# Changes to a minibinder against an LpdD-like chaperone-like domain-containing protein

The target is an LpdD-like chaperone-like domain-containing protein from Bacillota.

Target sequence: MKYSKTIAGITIEICEKAIGEDLVLTLSGGEKPHIGCVVQAVPRPSLSGDGTISVTSSVINLTGHKDEFLCRRLAENRCRETGKVVVCTGGVHMDHITGEQIEELLKNIDRMMTE

Starting minibinder sequence: DNDFNLVYINIKDGYLFHFVVVDGIIYVRIFNLKTGKLLEFKKIKISSEKEAYKYMDKYEKKYIKQ

Predicted structure:
């Protein structure tokens, strides 16, 4: 599965592949795509006991904090939606990316995989 | 909210920052990568994901010179 959209002037690509019952996502975008983080999201029962799924996340961050937030958002949300183990790797590279652009990316990136 | 579990690894400036958040506690471990020695170990109660990230930033800034 491949998803592509331009958000905040940045073209974002997400690829999803199954490995058995687990999912691997790649996130790329910006001027010079690279791997800035690796995130693994593992489902677990919510501590509130309401029958919903919570997530235990593991993050290896190679660059700035903003790249792992995007991968983490994707992996955790996809894990919560599917109940499957999800790994997301990649990142978005833009020189001089602004806080506003990052917030817009976070706000809109969730919808890329639901539409 | 204590329903937040995280393992977070960051490597910068010759240090390894290892953060684990479980059961409302952040465990901070910082290693010198050249020697492999544990430089710091802290166990801190937190109440939210935002607070956990505040501690992660605090400890990174302590070792990363800007």
């Amino acid at each position: 599965m491949k998803y592509s959209k331009t958000i905040a002037g940045i073209t974002i690509e997400i690829c999803e592949k199954a490995i058995g019952e687990d999912l691997v996502l790649t996130l790329s975008g910006g001027e010079k795509p690279h791997i800035g983080c690796v995130v693994q999201a593992v489902p677990r029962p919510s501590l509130s006991g309401d029958g919903t799924i919570s997530v235990t996340s593991s993050v290896i961050n190679l660059t700035g904090h903003k790249d792992e937030f995007l991968c983490r958002r994707l992996a955790e949300n996809r894990c919560r939606e599917t109940g499957k183990v999800v790994v997301c790797t990649g990142g978005v590279h833009m020189d001089h990316i602004t806080g506003e652009q990052i917030e817009e990316l976070l706000k809109n990136i969730d919808r890329m995989m639901t539409e | 909210d204590n329903d937040f579990n995280l393992v977070y690894i960051n490597i910068k400036d010759g240090y390894l920052f290892h953060f684990v958040v479980v059961d409302g506690i952040i465990y901070v471990r910082i290693f010198n990568l050249k020697t492999g020695k544990l430089l710091e170990f802290k166990k801190i109660k937190i109440s939210s994901e935002k607070e956990a990230y505040k501690y992660m930033d605090k400890y990174e800034k302590k070792y990363i010179k800007q």

All structures and effects on binding described here are computed, and none has been measured.

## N5E

The first mutant changes N5, in the binder's first strand. The starting design has no reliably modelled position on the target, so N5 has no assignable contacts. Predicted binding is improved, and N5E becomes the running best.

E5 lies against target R44 and T56, forming a salt bridge with the arginine and a hydrogen bond with the threonine, while its backbone pairs with target S57. The longer, acidic side chain probably helps hold the binder's strand alongside the target's.

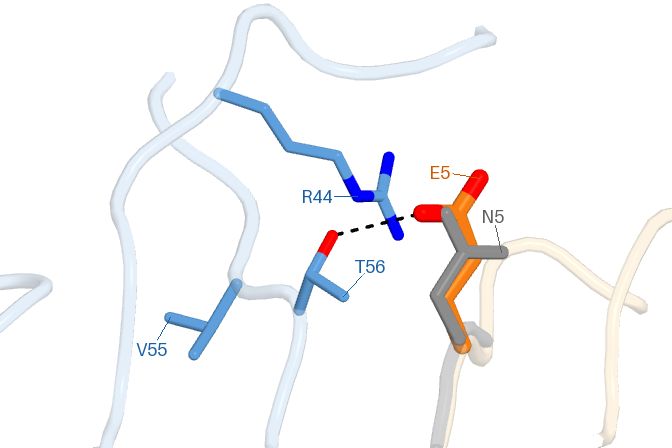
Binder change N5E near target R44, V55 and T56, with the old side chain in gray, the new one in orange and target residues in blue. Throughout, dashed lines are the polar contacts of just the one model drawn; a bond that most other predictions lack is treated as absent in the text.

## D3I + E5D

D3, in the loop before the binder's first strand, forms a salt bridge with target R44, hydrogen-bonds to S46, S54 and the L47 backbone, and rests against L47. E5 engages target R44, T56 and S57. The double mutant is a poorer predicted binder and is set aside.

It no longer docks convincingly. Isoleucine has no polar side-chain atoms, and aspartate may be too short to replace E5, but the two effects cannot be separated here.

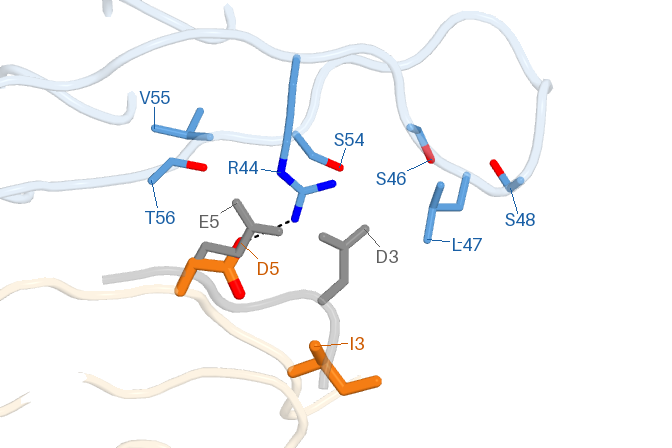
Binder changes D3I and E5D near target R44, S46, L47, S54 and T56.

## V7S + Y53L

V7, in the binder's first strand, touches target S58 and makes backbone hydrogen bonds with S57 and V59. Y53, in the binder's helix, lies against target H65, E68 and F69 and hydrogen-bonds to E68 and R72. Predicted binding is essentially unchanged, so the N5E design stays.

S7 keeps the valine's contacts, whereas L53 only grazes F69 and R72. Binder D3 gains a backbone hydrogen bond to target R44. Either the tyrosine's contacts are dispensable or the serine offsets their loss.

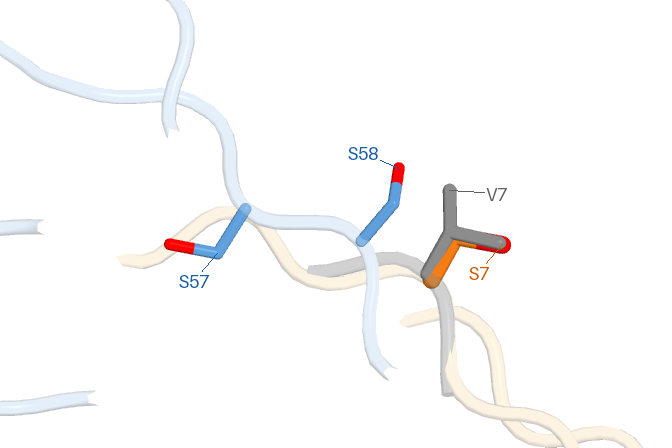
Binder change V7S near target S57 and S58.

## D3W + Y53N

This mutant replaces D3, which sits among target R44, S46, L47 and S54, and Y53, which covers the target helix around E68 and F69. The pair is predicted to be very harmful and is dropped.

The binder's placement becomes uncertain. A bulky indole probably fits poorly among the aspartate's polar partners, and asparagine offers much less surface than tyrosine. Neither change can be blamed alone.

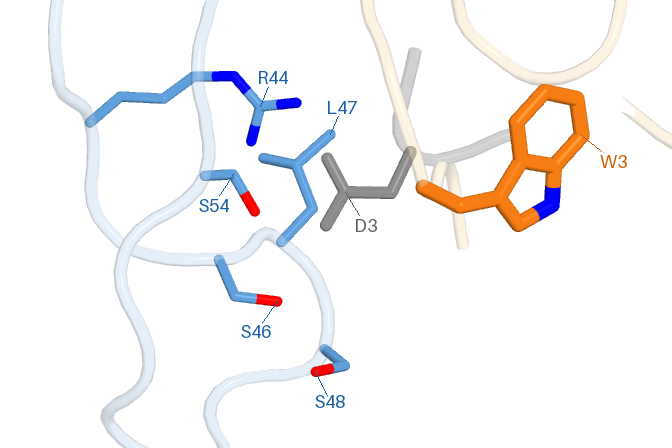
Binder change D3W near target R44, S46, L47, S48 and S54.

## E5Q

Glutamine keeps the length of binder E5, which contacts target R44 and T56, but removes its charge. The change is predicted to be harmless, though it offers no clear gain and is not kept.

Q5 lies against both residues, hydrogen-bonds to each and preserves the backbone pairing with S57. Binder D3 again gains a backbone hydrogen bond to R44. Reach and hydrogen bonding therefore seem to matter more than charge at position 5.

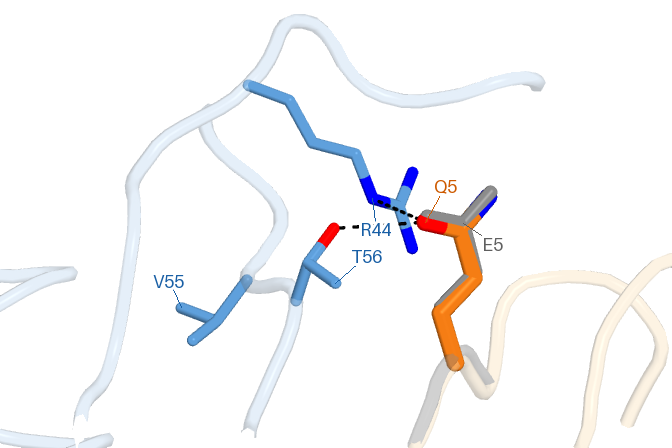
Binder change E5Q near target R44, V55 and T56.

## D3L

Here binder D3 is changed alone, exchanging the carboxylate that engages target R44, S46 and S54 for a branched hydrocarbon. Predicted binding is reduced, and D3 is retained.

No dependable binding geometry emerges. Leucine might suit the neighbouring target L47, but it cannot supply the salt bridge or side-chain hydrogen bonds, which likely matter more.

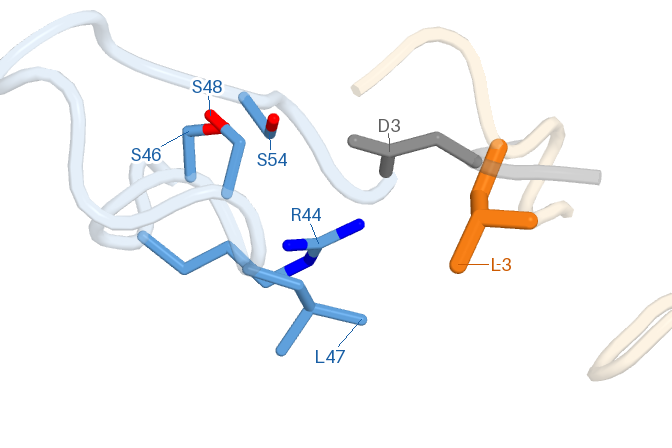
Binder change D3L near target R44, S46, L47, S48 and S54.

## D3Y

Tyrosine puts a ring and a hydroxyl where binder D3 meets target R44 and the S46–L47 loop. This mutant is a poorer predicted binder than the running best and is discarded.

Its position on the target is unresolved. The hydroxyl can form hydrogen bonds, but it is uncharged and probably lies too far from the backbone to stand in for aspartate.

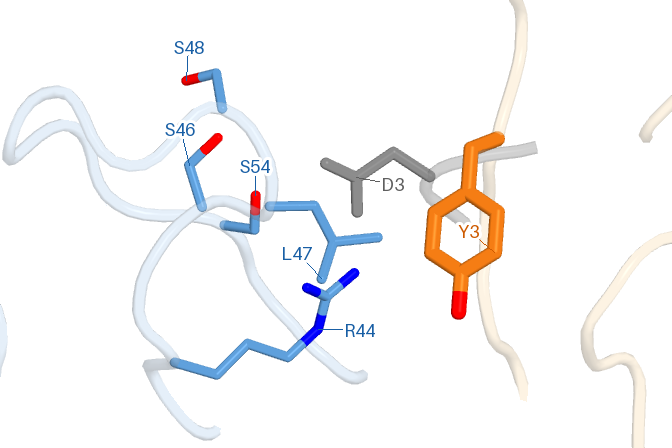
Binder change D3Y near target R44, S46, L47, S48 and S54.

## Y53H + E60L

Both changes fall in the binder's helix, where Y53 contacts target H65, E68, F69 and R72, and E60 just brushes H65. Together they are predicted to be harmful, and neither is carried forward.

The model cannot place this mutant with confidence. Histidine may fall short of the tyrosine's partners, or leucine may suit the polar edge near H65 poorly. Since Y53L was tolerated alongside V7S, losing the tyrosine need not be the whole explanation.

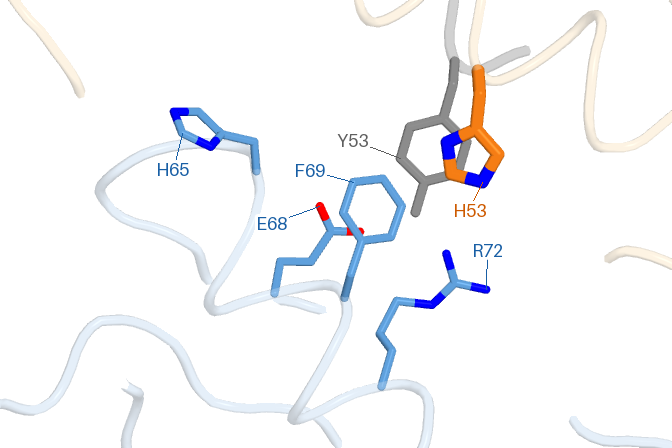
Binder change Y53H near target H65, E68, F69 and R72.

## D3Q

Glutamine offers a longer, neutral polar group to target R44, S46, L47 and S54, the partners of binder D3. Predicted binding is reduced, leaving the N5E design as the running best.

Once more there is no well-defined complex. Unlike position 5, position 3 does not accept glutamine, which suggests that it needs the aspartate's charge, its short reach or both.

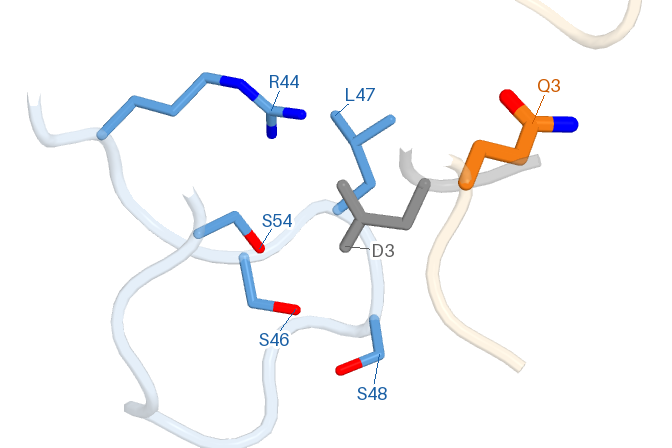
Binder change D3Q near target R44, S46, L47, S48 and S54.

## N10E

N10 lies further along the binder's first strand and rests against target N61. With glutamate here, the mutant is a much better predicted binder, and N5E + N10E becomes the running best.

E10 still touches N61 and forms no new salt bridge. Binder D3 gains the backbone hydrogen bond to target R44, but that bond also appeared in mutants with unchanged predicted binding. The contacts thus do not explain the gain, although glutamate's greater tendency to adopt a strand conformation may contribute.

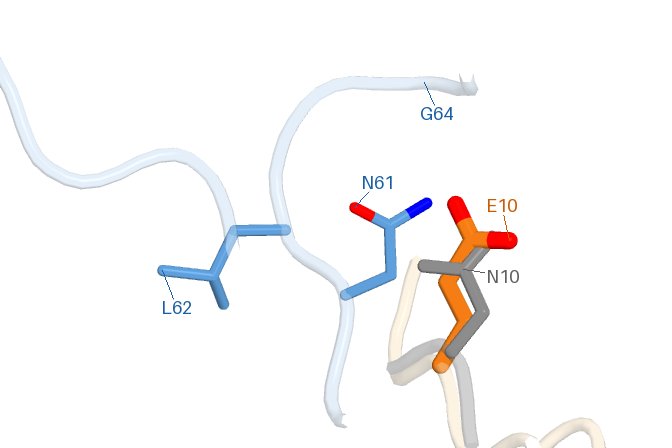
Binder change N10E near target N61, L62 and G64.

## D3N + E49P

This mutant alters two acidic binder residues: D3, which forms a salt bridge with target R44 amid its hydrogen bonds, and E49, which forms one from the helix to target R72. Predicted binding is greatly reduced, and the running best stands.

The docking becomes unreliable. Neither replacement can form a salt bridge, and proline also constrains the backbone, but the share of each change is unknown.

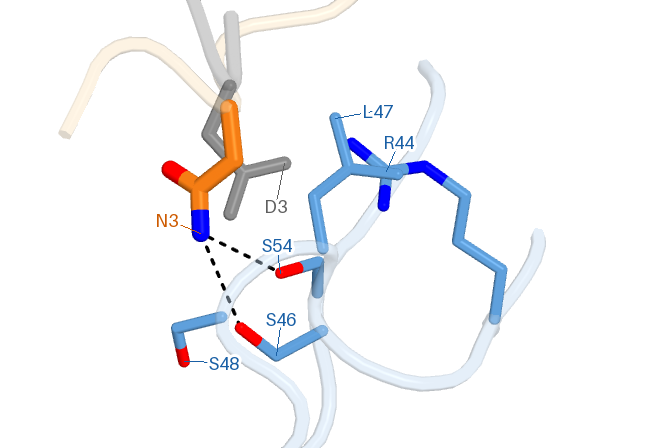
Binder change D3N near target R44, S46, L47, S48 and S54.

## D3N + E5W

Binder D3 and E5 both pair with target R44, and they also hydrogen-bond to the nearby serines and T56, respectively. Replacing both is predicted to be strongly harmful, so neither change is kept.

N3 retains only its contact with L47. W5 lies against R44, L47 and T56, but the salt bridges and hydrogen bonds at both positions are gone, including the backbone pairing with S57. Added nonpolar surface apparently cannot replace this polar network.

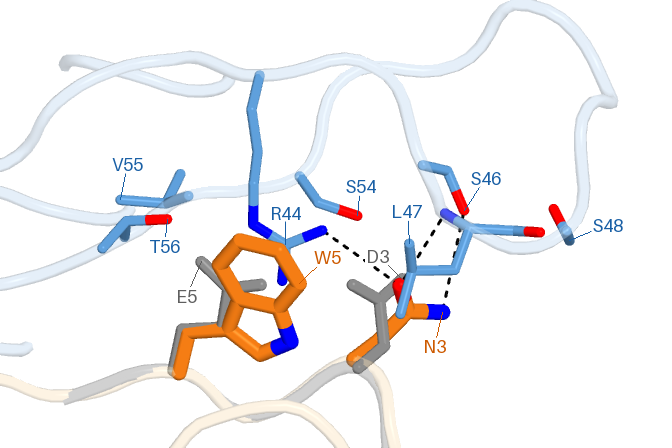
Binder changes D3N and E5W near target R44, S46, L47, S54 and T56.

## V7N + K12T

Binder V7 touches target S58 and pairs through its backbone with S57 and V59, while K12, later in the same strand, has no persistent target contact. The mutant is a better predicted binder, and both changes join the running best.

N7 makes the same contacts as valine, T12 stays clear of the target, and binder E10 loses its contact with N61. A polar amide may suit the neighbouring S58, but this mutant alone cannot show which change is responsible.

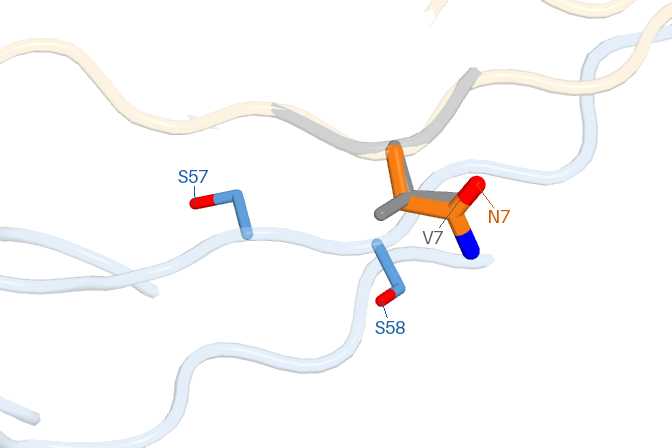
Binder change V7N near target S57 and S58.

## Y8R

Y8, in the binder's first strand, lies against target V59, N61, H65 and E68 and hydrogen-bonds to N61. Arginine in its place is predicted to be harmful and is not adopted.

R8 keeps contact with V59 and forms a salt bridge with E68, but it leaves N61 and H65. Binder E10 gains a hydrogen bond to N61, while binder E60 loses one to H65. The new charge pair seems a poor exchange for a ring that spans the target's strand and helix.

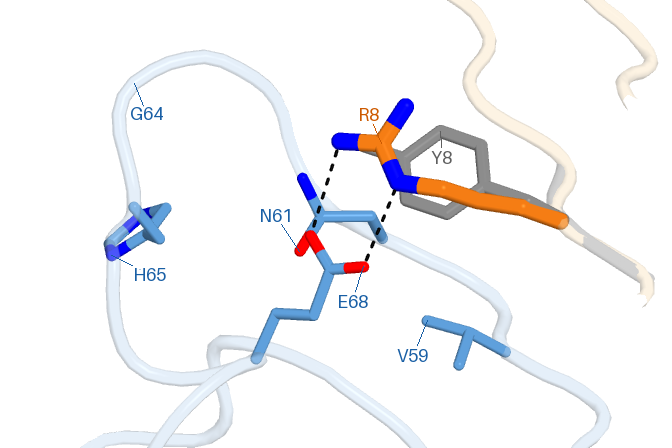
Binder change Y8R near target V59, N61, G64, H65 and E68.

## Y8K

Lysine places a slimmer cation where binder Y8 meets target V59, N61, H65 and E68. Predicted binding is reduced, so the tyrosine remains.

K8 touches V59, forms a salt bridge with E68 and hydrogen-bonds to H65. It loses N61, which binder E10 now touches. That both basic residues reach E68 without matching tyrosine suggests that the ring's shape and its hydrogen bond to N61 count for more than charge.

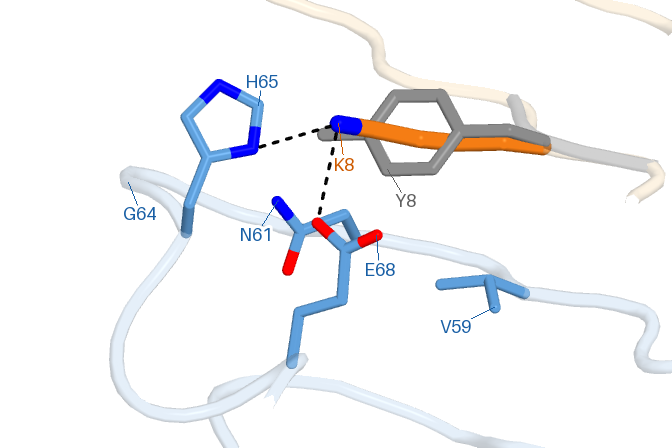
Binder change Y8K near target V59, N61, G64, H65 and E68.

## N7V

This mutant restores valine at binder position 7 while keeping T12. N7 touches target S58 and pairs through its backbone with S57 and V59. The reversion is a far poorer predicted binder, and N7 is retained.

V7 makes the same contacts, so they do not account for the difference. The comparison does isolate position 7, indicating that asparagine rather than T12 underlies the earlier predicted gain, perhaps because it better suits the polar surface at S58.

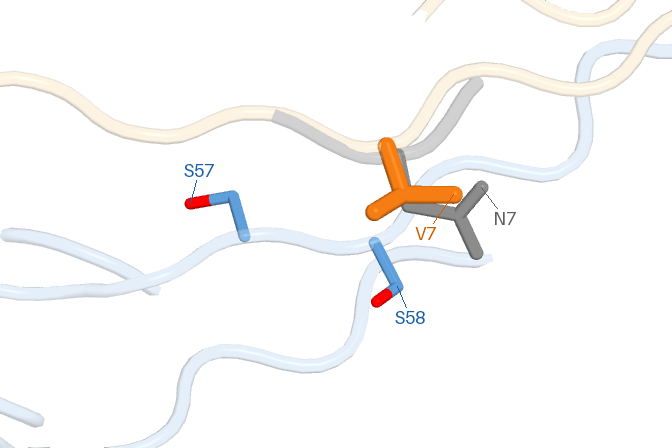
Binder change N7V near target S57 and S58.

## Final design

The best design overall carries N5E + V7N + N10E + K12T. It is a far better predicted binder than the starting design, and its interface is modelled with confidence.

Final sequence: DNDFELNYIEITDGYLFHFVVVDGIIYVRIFNLKTGKLLEFKKIKISSEKEAYKYMDKYEKKYIKQ

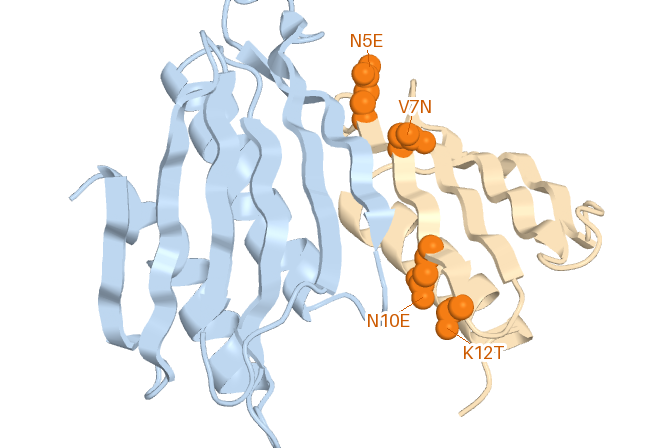
The whole final complex, with the target in pale blue, the binder in pale orange and side chains that differ from the start as orange spheres.

## What the predictions favor

The predictions favor a binder strand that pairs with the target strand from S57 to N61, through the backbones of binder residues 5, 7 and 9. At one end, position 3 needs aspartate to engage target R44, S46, L47 and S54. Position 5 needs a long polar side chain, glutamate or glutamine, to reach R44 and T56. Asparagine is preferred over valine at position 7, beside target S58, and glutamate over asparagine at position 10, which ends up against target L62, although the contacts explain neither preference. Position 8 favors tyrosine, spanning target V59, N61, H65 and E68.

The binder's helix adds contacts from E49 to target R72, from Y53 to the surface around E68 and F69, and from E60 to H65. These positions were changed only in pairs with other changes, so their individual importance is less certain.

The predictions argue against replacing D3, whether with a hydrophobic, aromatic or neutral polar residue, against trading the polar network around target R44 for bulk, and against giving up Y8 for a salt bridge to target E68.